# Mutational analysis of a minibinder against a phenylacetic acid degradation protein

The target was a bacterial putative multicomponent oxygenase/reductase subunit for phenylacetic acid degradation.

Target sequence: MVMVAAREVAASVTDPEMPMLTLEDLGVLRDVEVDDERVVVTITPTYSGCPAMATMRDDLVHRLRDEGFDDVEVRVSLHPAWSSDWITPRGRAALVEHGLSAPGPAPSHDGPVVLSLQPTRRTLACPRCGSPDVELTSEFGPTACKALYRCTSCLEPFEHVKEI

Starting sequence of the 74-residue minibinder: DLFMEFVFQLFRVLSSFYDNPEKFTNEQLDLLIEDTEIAIRYIKKYGMDDGFEDEYIEYLESSLRKVKRVRRNR

Predicted complex (target, then binder):
């Protein structure tokens, strides 16, 4: 009974950089374990410089304490690595509803991953009008996990959430 | 921050190593060892801003031992 309530609280915490997304929507909530009064929440870091880990930890602790769980520990899981494929369909819809371009399929991990410093090239469409006529205006938006584009058809700027 | 990006890319490579270590060549294993050692040294010297430095170091040190073991058995 208590385990279900603790997981629901943890799942409802939002990404501080993308508040339309919950931790469950983003796929970063890996586990919630309750043992008597102790709650252990396991999260995984994302890639592309969304440096929200400390904030998410603090929010998880705060929200769980507000619900009466006094002993809260937040742990990090580093394997398997987070992938933008883990964003749920609800999370993808929320991004589009808020005018962001959702990430495409993540790169394959069927073999060794070579470390690369090359610029990322993308094919994507404007989330407002659907036009493929878009131009990159900055590889780094408000946070490193987003790139800035402009639709050359409807002339609206938009943010794209990066694949990883 | 380029270092943060390097570290998180390294986590992805290590995750692939854990899944399929036999798919790494000897040269790729040697590079993975070097990059892991660099990451550990940098985090110990400069830290990270997110408060999980100890967890990252423990994971990287454990991973380094496993990668070295695989490389030695080649």
């Amino acid at each position: 009974m208590v385990m279900v309530a603790a997981r629901e609280v943890a799942a409802s915490v939002t990404d501080p950089e993308m508040p339309m997304l919950t931790l469950e929507d983003l796929g970063v909530l890996r586990d919630v374990e309750v043992d008597d009064e102790r709650v252990v929440v396991t999260i995984t870091p994302t890639y592309s410089g969304c440096p929200a880990m400390a904030t998410m930890r603090d929010d998880l602790v705060h929200r769980l304490r507000d619900e009466g769980f006094d002993d809260v520990e937040v742990r990090v899981s580093l394997h398997p690595a987070w992938s933008s494929d883990w964003i749920t369909p609800r999370g993808r819809a929320a991004l589009v509803e808020h005018g962001l371009s959702a990430p495409g399929p993540a790169p394959s991990h069927d073999g060794p991953v070579v470390l690369s410093l090359q610029p990322t090239r993308r094919t994507l469409a404007c989330p407002r009008c659907g036009s493929p006529d878009v131009e990159l205006t900055s590889e780094f938006g408000p946070t490193a996990c987003k790139a800035l584009y402009r639709c050359t058809s409807c002339l609206e700027p938009f943010e794209h959430v990066k694949e990883i | 921050d380029l270092f943060m990006e390097f570290v998180f890319q390294l986590f992805r490579v290590l995750s692939s190593f854990y899944d399929n270590p036999e798919k790494f060549t000897n040269e790729q294993l040697d590079l993975l060892i070097e990059d892991t050692e660099i990451a550990i040294r940098y985090i110990k010297k400069y830290g990270m801003d997110d408060g999980f430095e100890d967890e990252y170091i423990e994971y990287l040190e454990s991973s380094l031992r496993k990668v070295k073991r695989v490389r030695r058995n080649r």

All structures and binding effects described here were predicted computationally, and none was measured.

## Trial 1: R12M+E55Y+Y56L

The combination R12M+E55Y+Y56L greatly reduced predicted binding relative to the starting design, which remained the baseline. Binder R12, in helix 1, had rested against target A81, while in helix 3 Y56 had packed against target L78 and E55 had grazed it. The mutant could not be placed reliably on the target, so its contacts were unknown and no single mutation could be blamed.

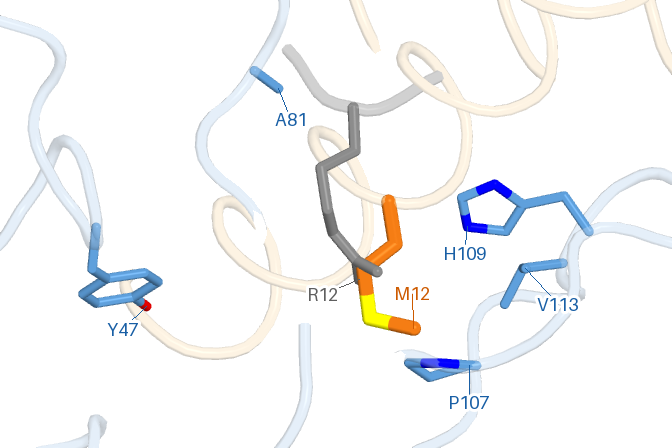
Binder mutation R12M near target Y47, A81, P107, H109 and V113, with the old side chain gray, the new one orange and target residues blue. Each close-up shows one of several predicted models, with close polar atoms joined by dashes; the text follows the consensus of the predictions, so the two can differ.

## Trial 2: K23I

K23I, in a binder loop, was inferior by the score and was discarded. The lysine had made no lasting contact with the target. Isoleucine reached target G111, but binder R12 lost its packing against target A81, suggesting that the new nonpolar contact did not offset a disturbance elsewhere.

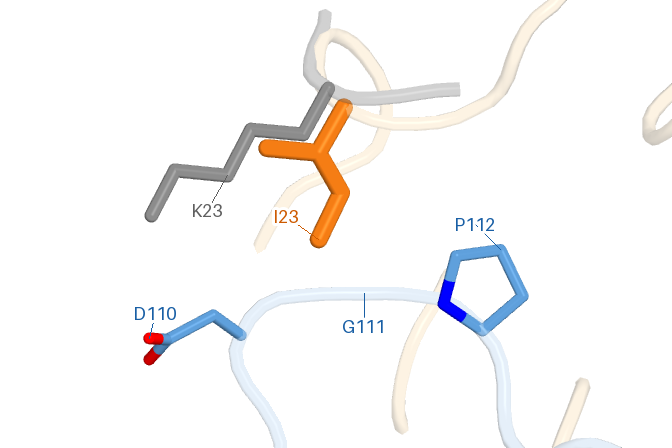
Binder mutation K23I beside target D110, G111 and P112.

## Trial 3: S16E

With S16E in helix 1, predicted binding was essentially unchanged, and the baseline stood. Serine had brushed target H109, and the longer, charged glutamate only skimmed target H109 and G111. Contacts of binder F8 with target Y47 and of binder Y59 with target H79 disappeared at no evident net cost.

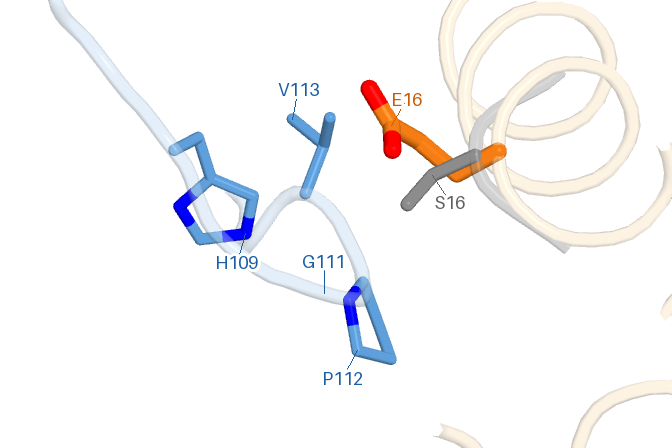
Binder mutation S16E with target H109, G111, P112 and V113.

## Trial 4: Y59F

Y59F, in helix 3, improved predicted binding and entered the baseline. Tyrosine had lain against target L78 and H79, whereas phenylalanine, which lacks the hydroxyl, contacted only L78 in this model. Elsewhere, binder K23 met target D110 and G111, the backbone of binder D50 gained a hydrogen bond to target R57, and binder F8 left target Y47. A less polar ring may have suited the leucine better, although the distant changes could also have contributed.

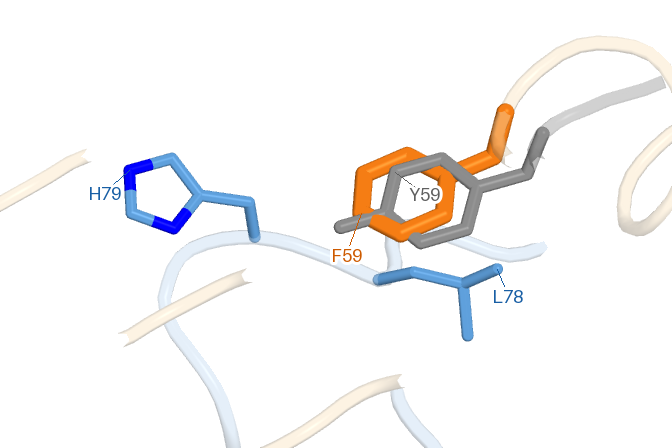
Binder mutation Y59F next to target L78 and H79.

## Trial 5: E55V

Predicted binding was reduced by E55V in helix 3, and the mutation was dropped. Glutamate had lightly touched target strand residues V74 and R75, and valine made similarly marginal contact with target V76 and L78. Binder R12 lost a hydrogen bond to the backbone of target W82, while binder D50 and F52 separated from target M53 and V74, respectively. Valine is short, branched and less favorable in helices, so it may have unsettled this region without adding useful packing.

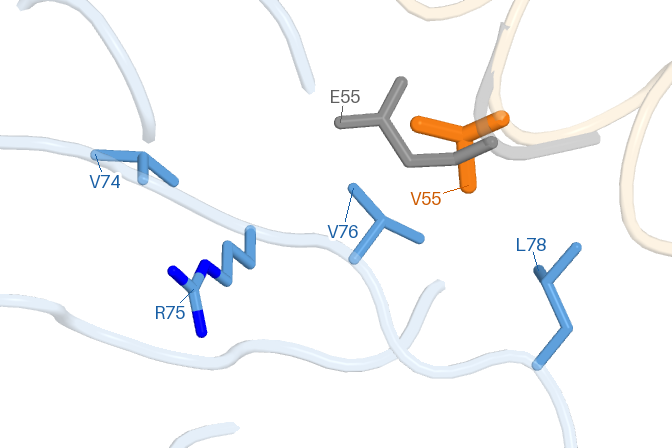
Binder mutation E55V alongside target V74, R75, V76 and L78.

## Trial 6: F8D

F8D, in helix 1, was far inferior by the score and was not kept. The ring had packed against target P45 and S48. Aspartate contacted target Y47 and S48 and hydrogen-bonded to both the backbone and side chain of S48, which binder M4 and V7 also reached. However, binder R12 left target I164, and binder S15 lost its hydrogen bonds to target H79 and the A81 backbone. The new polar bonds apparently could not replace the ring, perhaps because stripping water from a carboxylate is costly.

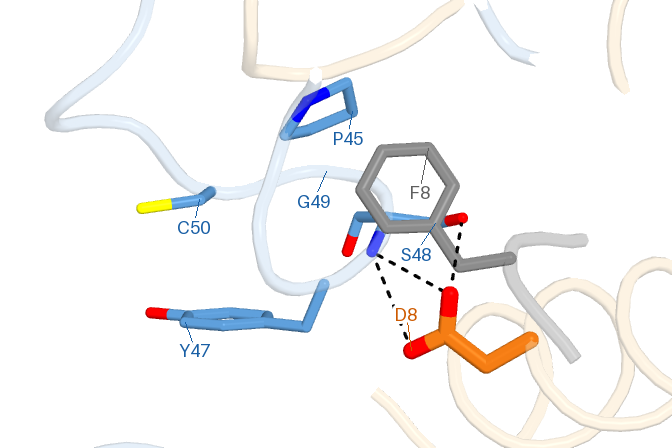
Binder mutation F8D with target P45, Y47, S48, G49 and C50.

## Trial 7: V13S

The helix 1 mutation V13S was superior by the score and joined Y59F in the baseline. Valine had been only in glancing contact with target V113. Serine packed against target P112 and hydrogen-bonded to the V113 backbone, and binder R12 also reached target V113. Binder K23 gave up a hydrogen bond to the target D110 backbone and its contact with target G111, and binder D50 left target M53. A small hydroxyl-bearing side chain plausibly suited this stretch because it could pair with accessible backbone, as valine's could not.

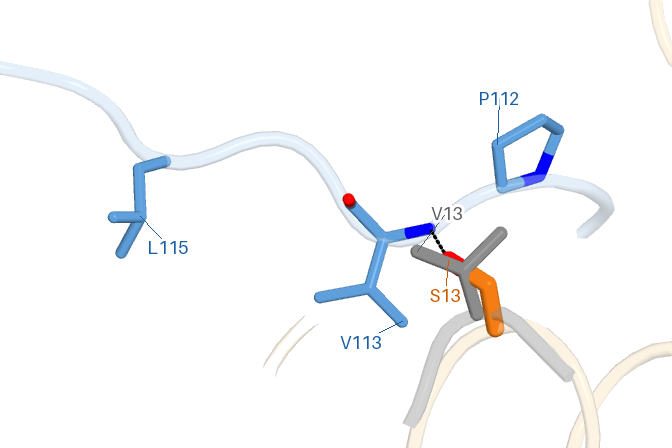
Binder mutation V13S near target P112, V113 and L115.

## Trial 8: S15P+K23R+F59N

Together, S15P+K23R+F59N sharply reduced predicted binding, and none was retained. Binder S15 had hydrogen-bonded to target H79 and the A81 backbone, binder K23 had touched target D110, and binder F59 had covered target L78 and H79. No dependable bound arrangement emerged for the mutant. Proline may have distorted helix 1, and asparagine removed an aromatic surface from helix 3, but the effects could not be separated.

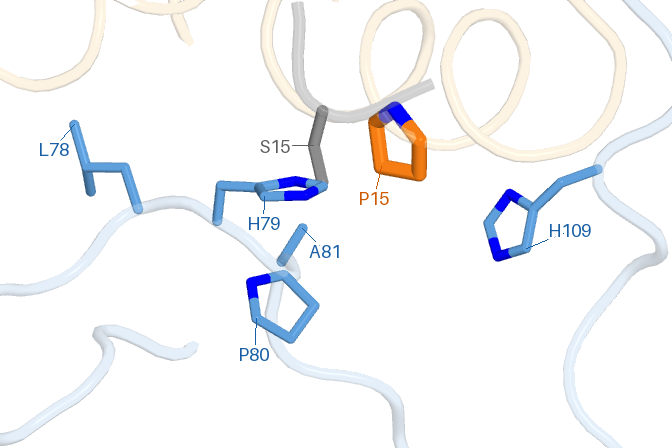
Binder mutation S15P with target L78, H79, P80, A81 and H109.

## Trial 9: Q28E

Q28E, in helix 2, left predicted binding about the same and was not adopted. Glutamine and glutamate both rested on target P112, and no other contact changed. The two have similar shapes, so this contact seemed indifferent to the added charge.

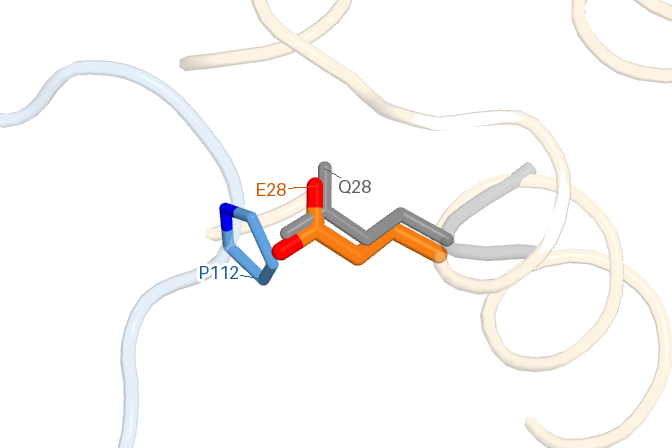
Binder mutation Q28E beside target P112.

## Trial 10: F52L

A large reduction in predicted binding followed F52L in helix 3, so phenylalanine stayed. Its ring had spanned target helix residues M53 and R57 and strand residues V74 and V76, and leucine kept all but V74. Binder F8 also moved from target P45 and S48 to I164, binder D50 engaged target G49, and binder S15 lost its bond to target H79. Hydrophobicity alone appeared insufficient here, and the broad ring may have set the seating of the whole binder.

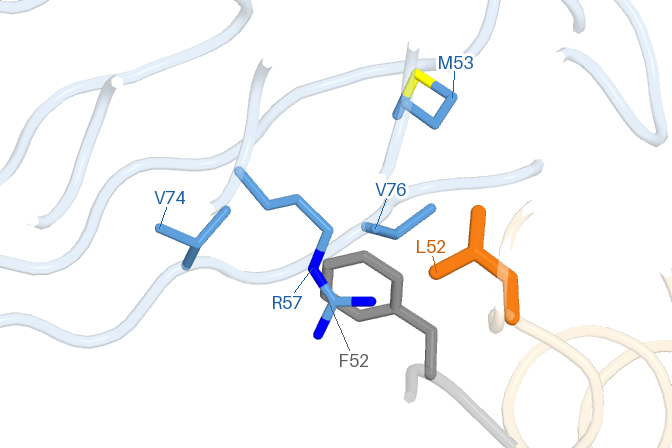
Binder mutation F52L among target M53, R57, V74 and V76.

## Trial 11: R12H

R12H, in helix 1, proved inferior by the score and was set aside. Arginine had lain against target V113 and I164, whereas histidine touched target A81 and V113. Binder S16 gained a hydrogen bond to the target H109 backbone, but binder S15 lost its bond to the target A81 backbone. Binder F8 traded target S48 for Y47, and binder F52 left target V74. The shorter, stiffer histidine probably lacked arginine's reach, though loss of charge could also have mattered.

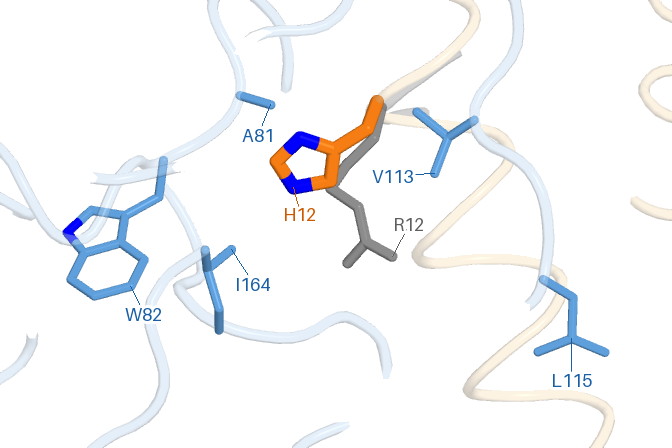
Binder mutation R12H with target A81, W82, V113, L115 and I164.

## Trial 12: Y56K

Y56K, in helix 3, strongly reduced predicted binding and was rejected. Tyrosine had packed against target L78. Lysine still touched L78 and added a hydrogen bond to target S48, but the binder shifted on the target. Binder F8 exchanged target P45 for Y47 and I164, the binder G51 backbone bonded to target R57, and binder S15 lost both hydrogen bonds. A flexible, charged chain seemingly could not hold the position that the ring had supported.

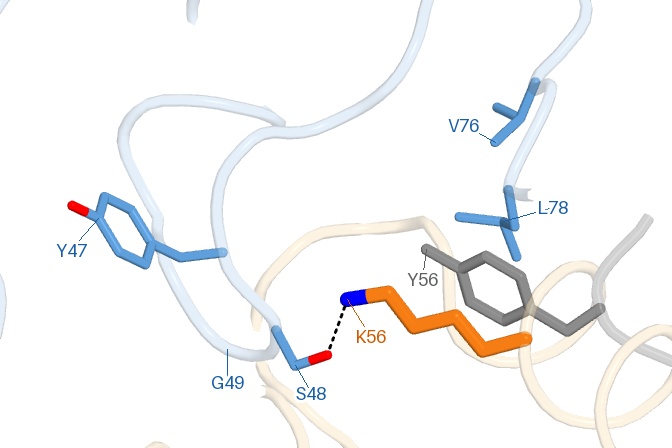
Binder mutation Y56K near target Y47, S48, G49, V76 and L78.

## Trial 13: F8Y+Q9H+F52M

By the score, F8Y+Q9H+F52M was far inferior, and the baseline was retained. In helix 1, Y8 contacted target I164 in place of P45 and S48, and H9 added target V113 to the L115 contact that glutamine had made. Binder M52, like leucine earlier, kept target M53, R57 and V76 but missed V74. Binder S15 again lost both hydrogen bonds, and binder D50 bonded to the target G49 backbone instead of R57. The result was consistent with a preference for both phenylalanines, without isolating any mutation.

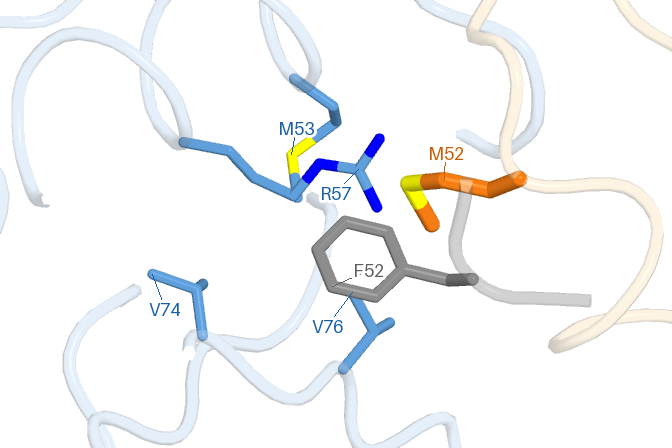
Binder mutation F52M among target M53, R57, V74 and V76.

## Trial 14: E5V+Y18L+E55Y

Predicted binding improved with E5V+Y18L+E55Y, and all three passed into the baseline. In helix 1, E5 had grazed target S48 and valine made no persistent contact, while L18 preserved tyrosine's packing against target H79. In helix 3, where glutamate had only skirted the target strand, Y55 lay against target R75 and V76 and hydrogen-bonded to target E73. Binder M4 also reached target C50, and binder S16 and D19 bonded to the target H109 backbone and H79, respectively.

Y55 offered the most visible explanation, pairing a broad ring with a hydrogen-bond donor. It was never tested alone, however, and had also been part of the unfavorable combination in trial 1.

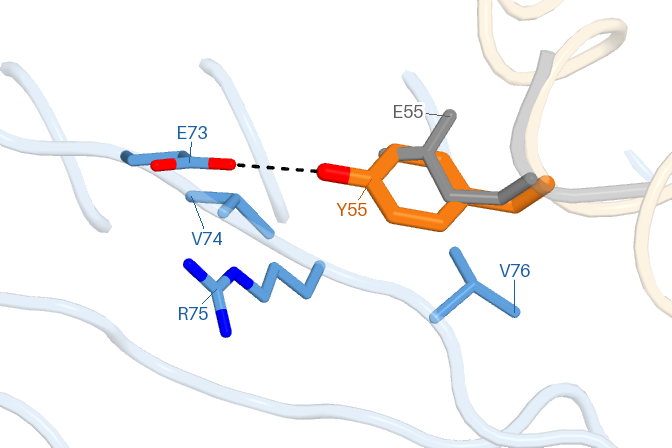
Binder mutation E55Y alongside target E73, V74, R75 and V76.

## Trial 15: S15A

S15A, in helix 1, made no appreciable difference to predicted binding, and serine was kept. Alanine replaced the hydrogen bonds to target H79 and the A81 backbone with packing against H79, which binder D19 also gained. The loss of these bonds in earlier, poorer variants was therefore probably a sign of altered seating more than the cause of the decline.

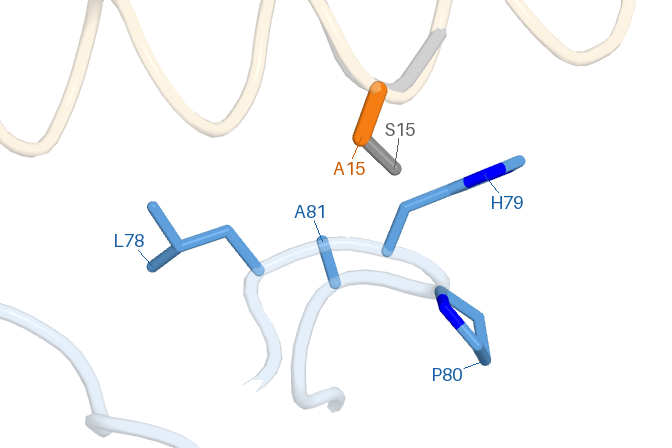
Binder mutation S15A with target L78, H79, P80 and A81.

## Trial 16: Q28E

Applied to the updated baseline, Q28E again left predicted binding effectively unchanged and was not carried forward. Either side chain at this helix 2 position lay against target P112, supporting the inference that charge mattered little there.

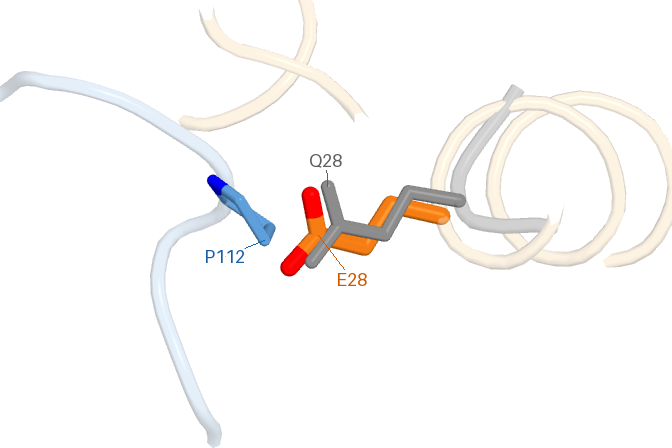
Binder mutation Q28E next to target P112.

## The final design and the target's preferences

The best design was that of trial 14, which carried E5V+V13S+Y18L+E55Y+Y59F. It was far superior to the starting design by the score, and its interface was predicted with confidence.

Final sequence: DLFMVFVFQLFRSLSSFLDNPEKFTNEQLDLLIEDTEIAIRYIKKYGMDDGFEDYYIEFLESSLRKVKRVRRNR

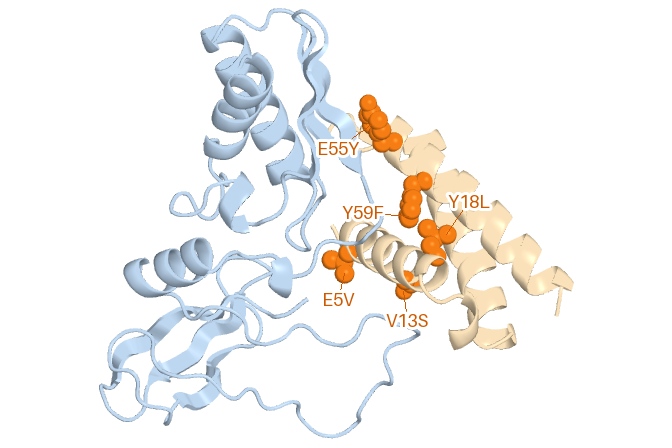
The whole final complex, with the target pale blue, the binder pale orange and side chains that differ from the start as orange spheres.

The predictions favored an interface carried by aromatic side chains on binder helices 1 and 3. Phenylalanine was preferred at position 8, against target P45 and C50, and at position 52, across target M53, R57, V74 and V76. Target L78 was covered by binder Y56, F59 and the unvaried F11, with phenylalanine preferred over tyrosine at position 59. Binder Y55 appeared to suit the target strand from E73 to V76, although its support came only from a combination.

Around these rings, the predictions favored a long arginine at binder position 12, reaching target A81, W82 and I164. They also favored serine over valine at position 13, although its contacts did not persist in the final model. Alanine was tolerated at binder position 15, as was glutamate at 16 and 28.

The predictions disfavored charged replacements for binder F8 or Y56, a smaller aliphatic side chain at 52, histidine at 12, isoleucine at 23 and valine at 55. Proline within helix 1 was suspect but never isolated. New hydrogen bonds did not rescue predicted binding when they came at the expense of the rings at positions 8, 52 or 56.